The starting design was a nanobody of 122 residues, set against a DUF7668 domain-containing protein from an unclassified Emticicia.

Target sequence: MKKNNIEKILKKVVEYLTDGNYNLVYENDKNKRLSIAEIETAIKEYNGTISFPPNNAFDNFYDYNDESSNENFIEFNLWFDNSESDLTLSITIYETGEYSIEDIHVL

Starting nanobody: QVQLVETGGGLVQAGGSLRLSCAASGNDSKFISMGWYRQAPGKQRELVAAIYITGFPKYADSVQGRFTISRDNAKNAVYLQMNSLTPEDTAVYFCNAARRSLSNRRELIEYWGQGTQVTVSS

This is the structural model for those sequences.
Amino acid sequence: MKKNNIEKILKKVVEYLTDGNYNLVYENDKNKRLSIAEIETAIKEYNGTISFPPNNAFDNFYDYNDESSNENFIEFNLWFDNSESDLTLSITIYETGEYSIEDIHVL
Amino acid sequence: QVQLVETGGGLVQAGGSLRLSCAASGNDSKFISMGWYRQAPGKQRELVAAIYITGFPKYADSVQGRFTISRDNAKNAVYLQMNSLTPEDTAVYFCNAARRSLSNRRELIEYWGQGTQVTVSS
Repeated sequence: MKKNNIEKILKKVVEYLTDGNYNLVYENDKNKRLSIAEIETAIKEYNGTISFPPNNAFDNFYDYNDESSNENFIEFNLWFDNSESDLTLSITIYETGEYSIEDIHVL
Repeated sequence: QVQLVETGGGLVQAGGSLRLSCAASGNDSKFISMGWYRQAPGKQRELVAAIYITGFPKYADSVQGRFTISRDNAKNAVYLQMNSLTPEDTAVYFCNAARRSLSNRRELIEYWGQGTQVTVSS
């Protein structure tokens, strides 16, 4: 899957999280491994206030797969108080434009 | 079988520098976190620094600004540049790495190195 396609979907999901639209994150989640409440709790119980990252931050995701894959497993650090944080979004992105939230966690 | 191999420990004068290296061998796993813990005599093992596969670093308060962690994802290697060392930094330094379980992506499996001695003389 092309890097630009991954970034587009990742940015949309992060925008939902930043805006507090946890229902939209959940409803568009293909596999629904986390409930709406689990998503909300992961964001709201983390110290600070979630903030939308600068555009160049979306270059810093890690892709476990390659461009030939039709589903790509991604790690991305969420931002709080305008700074990168250790709260990690783990997400699968499909070439169809769909996604599945795998986890939102601190390591 | 994963093995973490530490190098770069030794004896150094206060105010000096050391660089620790750790490489994972025995497979091609991708580690979501790699880092360093230390244990001084009579003390509990404590986090020194960790770095996520995304490149995001974490530091203990006591080393912030003096130590720099980095990683090479292609080599499965992690590095710790230690500057402005004090005798309080004397400890055995252990490499640590964590990966996601193959059967459950939410589950983590940790690996530990055997440790390398760092001694800072006054």

The nanobody lay across an acidic surface of strands and loops, with all three CDRs engaged (numbering is sequential along each chain). In CDR1, K30 rested on the target's Y64, and I32 on its E75 and terminal L107. In CDR2, Y52, I53, T54, F56 and K58 covered the target's Y62, E75, N77, L107 and the loop from E84 to D86. In CDR3, R100, R105 and R106 formed salt bridges with the target's E75, E102 and D103, respectively.

All structures and binding outcomes here were computed, not measured. Each mutant was made from the incumbent, the best design up to that point, and its changes were discarded unless it took over that role.

Predicted binding for the Y52F and R106N mutant was far weaker than for the starting design. No reliable pose emerged. Y52 had been hydrogen-bonded to the backbone of the target's L107, and R106 paired with its D103. Phenylalanine lacks the hydroxyl and asparagine the charge, so either loss could have been responsible.

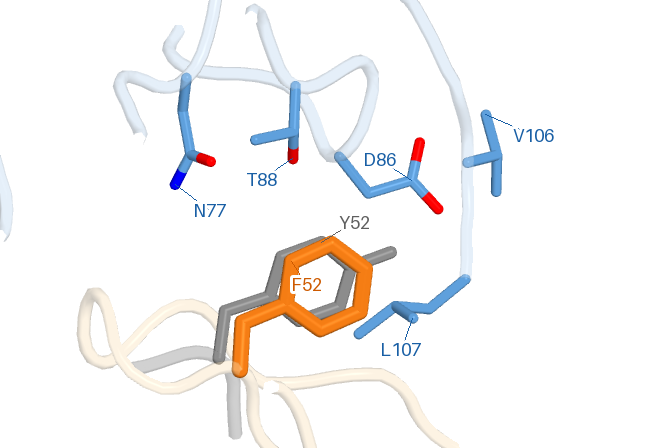
Y52F is shown near the target's N77, D86 and L107, with the old side chain gray, the new one orange and target residues blue. Each close-up shows one of several predicted models, with close polar atoms joined by dashes; the text counts only contacts that most of the models share.

When I32V and S33L were introduced into CDR1, predicted binding improved greatly, and this mutant became the incumbent. V32 kept the contacts with the target's E75 and L107, while L33 settled against L107, which serine had only grazed. R100 gained a salt bridge to the target's D103, although the hydrogen bonds from R100 to S90 and from Y52 to L107 disappeared. A better hydrophobic fit around L107 was a plausible cause, but the two changes were not separated.

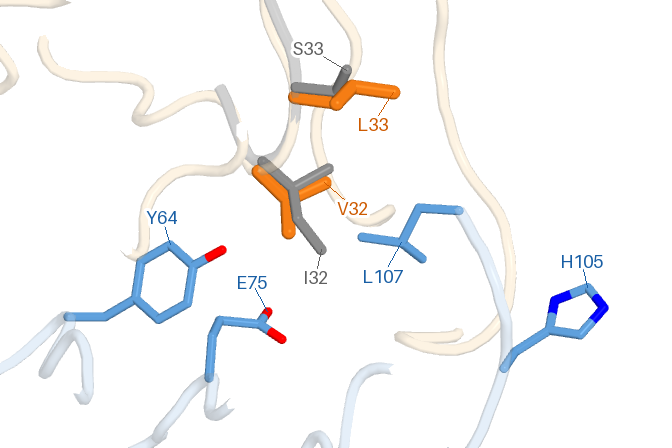
I32V and S33L are shown with the target's Y64, E75, H105 and L107.

With Y52D and R106E, affinity was expected to fall sharply. The complex could not be modelled with confidence. The mutant gave up the ring that lay against the target's D86 and L107, and put a negative charge where R106 had paired with D103. Repulsion from the acidic surface was possible, though this pair alone could not show which change mattered.

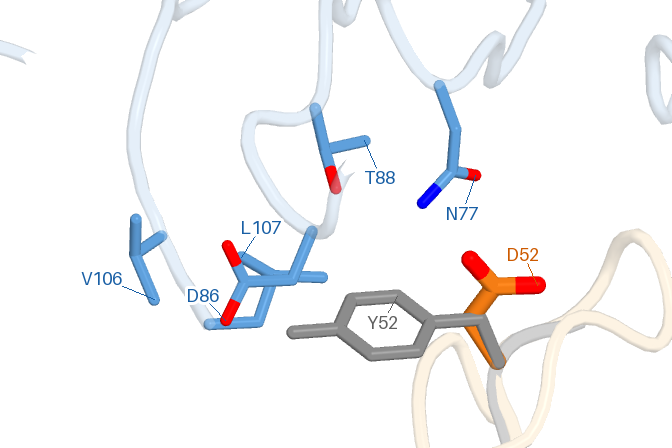
Y52D, laid onto the incumbent's pose, is shown with the target's N77, D86 and L107.

Against the incumbent, V32I and Y52E lowered predicted affinity substantially. I32 met the target's Y64 instead of E75 and L107. E52 hydrogen-bonded to the target's N77 and still touched L107, but no longer D86. The binder's K30 and I53 both lost Y64, and I53 also lost E75, suggesting that the larger side chain at 32 crowded its neighbours now that leucine occupied 33.

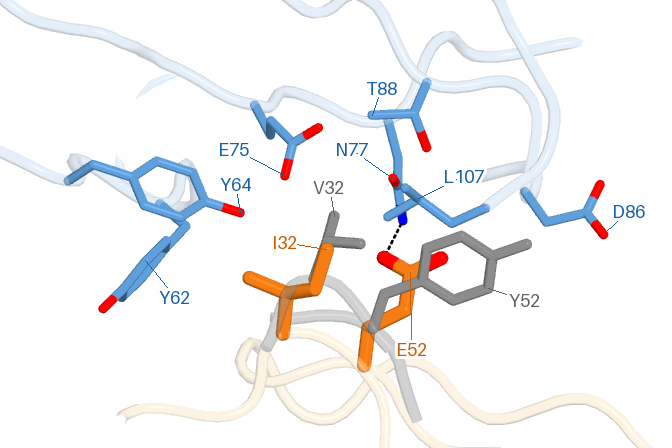
Y52E and V32I are shown among the target's Y64, E75, N77 and L107.

As a result of I53N and R100Y, modelled affinity dropped steeply. The pose shifted, and T54 lost its hydrogen bond to the target's N77. Where I53 had spanned the target's Y62, Y64 and E75, asparagine reached only Y62. Y100 lay against Y62, F73 and E75 and hydrogen-bonded to the last, but a neutral ring could not reproduce the arginine's salt bridges to E75 and D103.

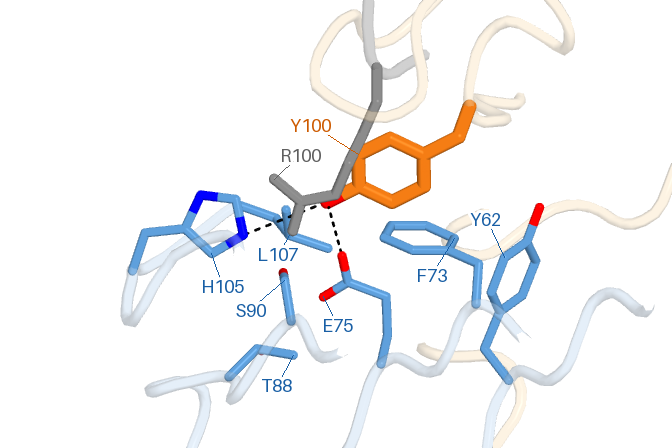
R100Y is shown with the target's Y62, F73, E75 and S90.

Binding of the V32A and T54V mutant was computed to be much weaker than the incumbent's. Here too the nanobody moved. A32 left the target's E75 and L107 for Y64, and V54 made no lasting contact. Valine resembles threonine in shape but has no hydroxyl to offer the target's N77, which may have mattered alongside the reduced bulk at 32.

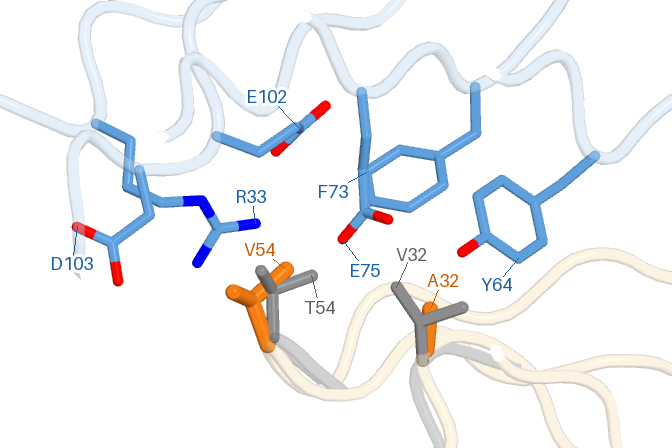
T54V and V32A are shown with the old binder laid onto the new pose, alongside the target's Y64, F73 and E75.

When Y52D and E110D were introduced, predicted binding improved, and this mutant became the incumbent. D52 exchanged the tyrosine's contacts with the target's D86 and L107 for a hydrogen bond to N77. Nearby, T54 reached the target's F61 and K58 bonded to the backbone of L107, while R100 regained S90. Position 110, in CDR3, made no steady contact before or after, so the change at 52 was the likelier contributor, although it was not isolated. The result also pointed to R106E as the liability in the earlier mutant carrying Y52D.

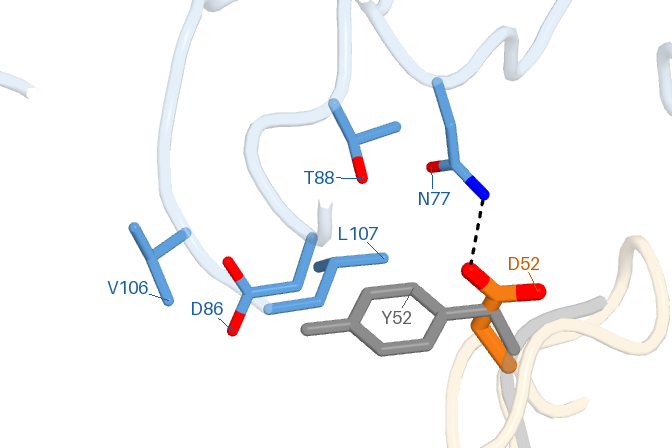
Y52D is shown with the target's N77, D86, T88 and L107.

With D52N and I53V, affinity was predicted to decrease markedly. N52 preserved the hydrogen bond to the target's N77, but K58 lost its bond to the L107 backbone. V53, shorter by one carbon, kept the target's Y62 and let go of Y64 and E75. As with asparagine at 53, the side chain seemed too small to span this partly aromatic patch.

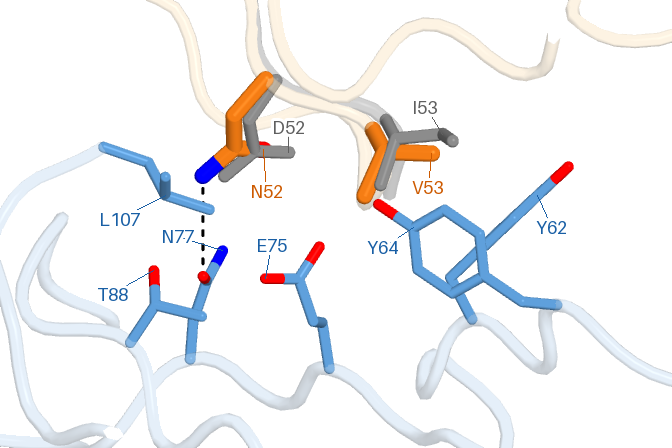
I53V and D52N are shown with the target's Y62, Y64, E75 and N77.

Relative to the incumbent, T54I and R106N greatly reduced computed affinity. No dependable binding arrangement was found. Isoleucine removed the hydroxyl from a position that had touched the target's F61 and E75 and bonded to N77, and asparagine removed the charge facing D103. Both positions had figured in earlier losses, and their effects could not be disentangled.

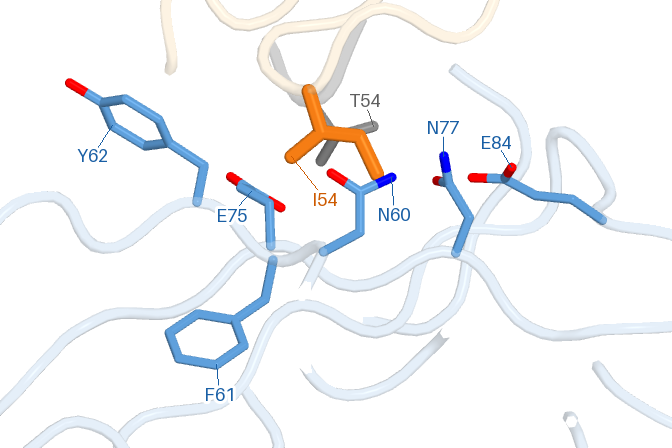
T54I, laid onto the incumbent's pose, is shown with the target's F61, E75 and N77.

Following D52Q and S101N, predicted affinity held about level, and the incumbent was retained. Q52 hydrogen-bonded to the target's N77 and also reached L107, while position 101 in CDR3 stayed out of steady contact. R100 gained a salt bridge to the target's D103, but T54 lost F61 and its bond to N77. These exchanges may have cancelled, and a negative charge at 52 did not appear essential.

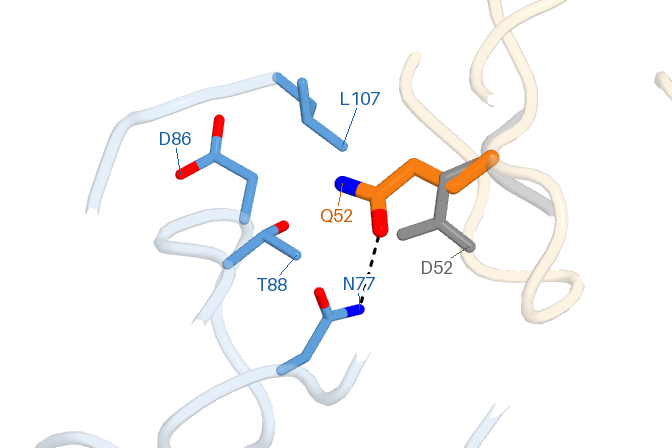
D52Q is shown with the target's N77, D86, T88 and L107.

Predicted binding for the F56I and R100W mutant fell far below the incumbent's. Its placement on the target was uncertain. F56 had spread a flat ring over the target's E84, S85 and D86, which a branched side chain might cover less well. Tryptophan put neutral bulk where R100 had lain on the target's F73, paired with E75 and bonded to S90.

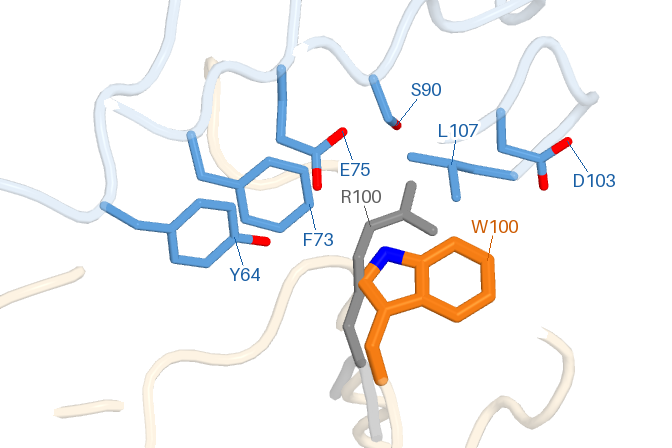
R100W, laid onto the incumbent's pose, is shown with the target's F73, E75, S90 and D103.

When T54E and K58T were introduced, modelled binding weakened severely. No trustworthy pose was obtained. Glutamate brought a negative charge to a position that had touched the target's E75, and threonine removed the lysine that had engaged its D86 and the L107 backbone. Both changes made CDR2 more negative against an acidic surface, a likely source of the loss.

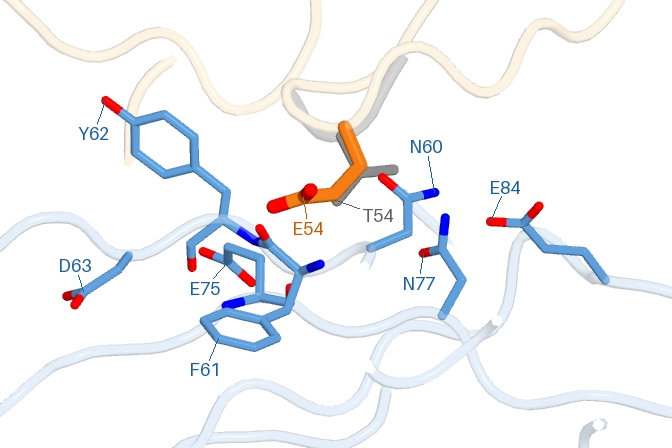
T54E, laid onto the incumbent's pose, is shown with the target's F61, D63, E75 and N77.

With K30Q and I53L, affinity was expected to decline steeply. The mutant could not be placed reliably. Both original residues had rested on the target's Y64, and I53 on Y62 and E75 as well. Leucine matches isoleucine in size but branches differently, so shape at 53 may have mattered, as may the charge lost at 30.

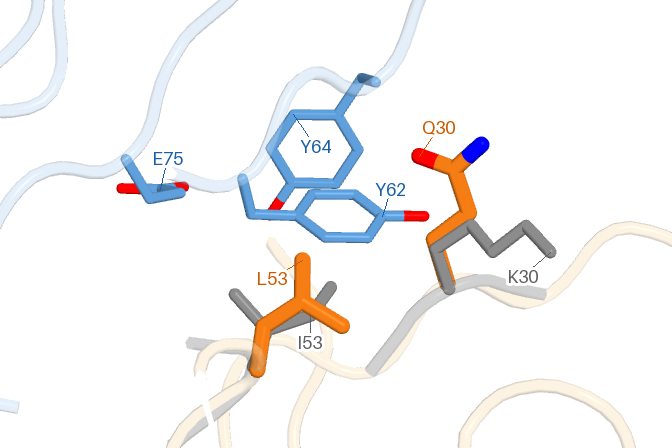
I53L and K30Q, laid onto the incumbent's pose, are shown with the target's Y62, Y64 and E75.

Taking the incumbent as the baseline, D52S and R100S lowered predicted affinity by a wide margin. S52 lost the hydrogen bond to the target's N77 and merely brushed L107. S100 kept none of the arginine's contacts with the target's F73, E75 and S90. Serine appeared too short to reach the original partners at either position.

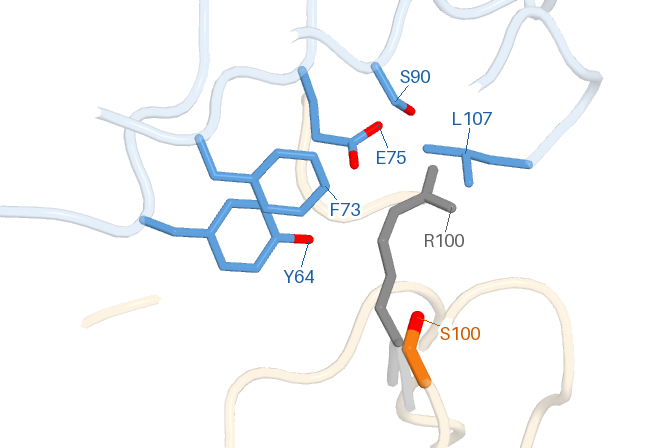
R100S is shown with the target's F73, E75, S90 and L107.

As a result of D52Y and F56L, computed affinity decreased greatly. The restored tyrosine returned to the target's D86 and L107 at the expense of the bond to N77. T54 lost the target's F61 and K58 its L107 backbone bond, undoing gains that had accompanied aspartate. L56 touched the same loop residues as phenylalanine, so the contacts did not reveal what the missing ring cost.

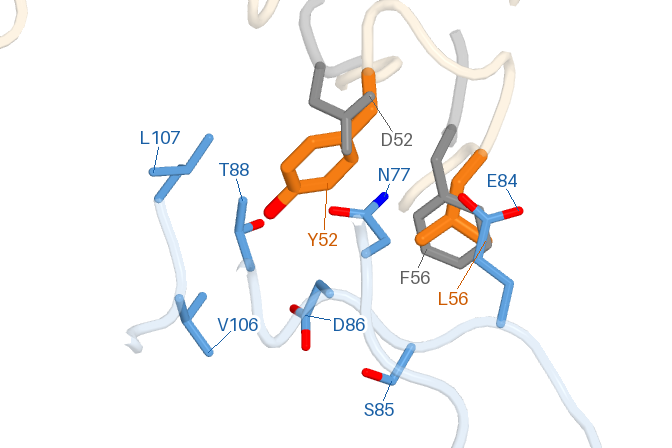
F56L and D52Y are shown with the target's N77, E84, S85, D86 and L107.

Binding of the V32I and L33S mutant was predicted to be far weaker than the incumbent's. No convincing pose remained. These changes restored the original CDR1, removing the valine and leucine that had both rested on the target's L107. With the tyrosine at 52 also gone, little hydrophobic cover may have been left for that residue.

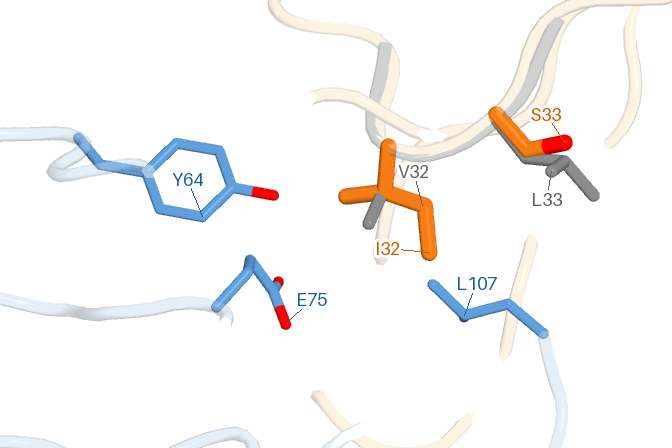
V32I and L33S, laid onto the incumbent's pose, are shown with the target's Y64, E75 and L107.

When K30R and R106H were introduced, predicted binding was greatly weakened. The pose was again unresolved. Arginine kept the charge at 30 but offered a bulkier tip to the target's Y64. Histidine, shorter than arginine and mostly neutral, was unlikely to sustain the salt bridge to the target's D103, consistent with the other losses involving position 106.

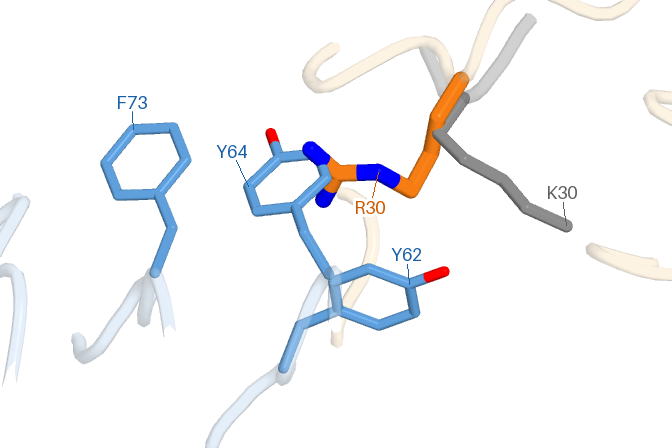
K30R, laid onto the incumbent's pose, is shown with the target's Y62, Y64 and F73.

With L33N and D52N, affinity was expected to decrease, though more moderately. N33 still touched the target's L107, but V32 no longer did. N52 hydrogen-bonded to the target's N77 and T88 and also met L107, while K58 lost its salt bridge to D86 and its L107 backbone bond. The added hydrogen bonding apparently could not offset these losses and the placement of a polar amide against a leucine.

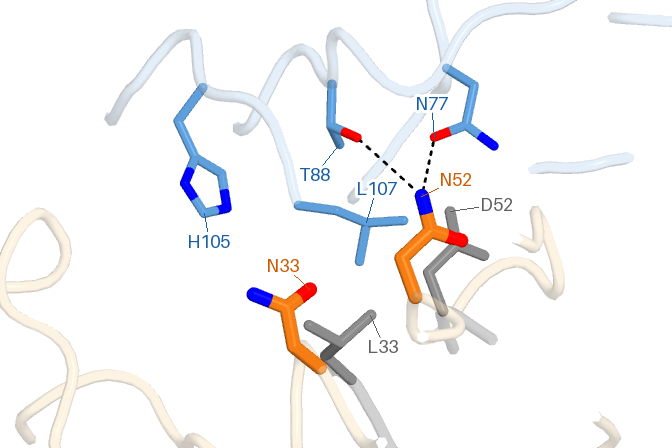
D52N and L33N are shown with the target's N77, T88, H105 and L107.

The best design overall therefore carried I32V, S33L, Y52D and E110D. It had a confidently modelled interface and was predicted to bind far better than the starting design.

Final nanobody: QVQLVETGGGLVQAGGSLRLSCAASGNDSKFVLMGWYRQAPGKQRELVAAIDITGFPKYADSVQGRFTISRDNAKNAVYLQMNSLTPEDTAVYFCNAARRSLSNRRELIDYWGQGTQVTVSS

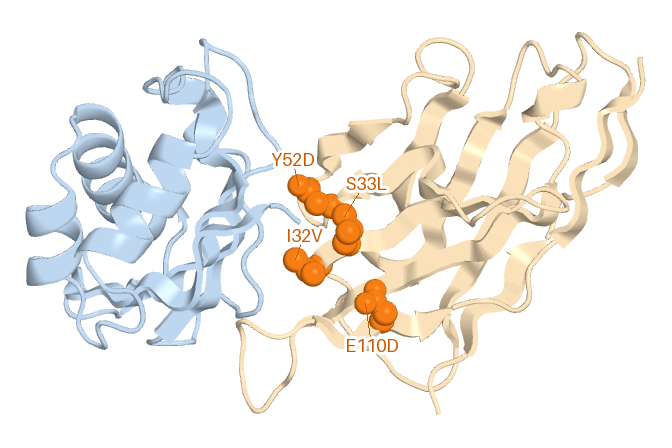
The final complex is shown with the target pale blue, the binder pale orange and the side chains that differ from the start as orange spheres.

Because changes always came in pairs, the preferences at single positions remained inferences. The predictions favored hydrophobic cover for the target's L107, supplied by valine at binder position 32 and leucine at 33. In CDR2 they favored isoleucine at 53 across the target's Y62, Y64 and E75, threonine at 54 bonding to N77, and phenylalanine at 56 over the loop from E84 to D86. Position 52 suited aspartate or glutamine reaching N77, although that bond alone was not enough, since mutants with asparagine or glutamate made it and still fared worse.

The predictions also favored long, positively charged side chains facing the target's acids: K58 at D86, R100 at E75, R105 at E102 and R106 at D103, though R105 was never varied. Lysine was likewise preferred at 30, against the target's Y64. The changes to avoid were those that neutralized or reversed these charges, removed the hydroxyl at 54, or altered the close fit at 32, 33 and 53, where even conservative replacements appeared in mutants with much weaker predicted binding.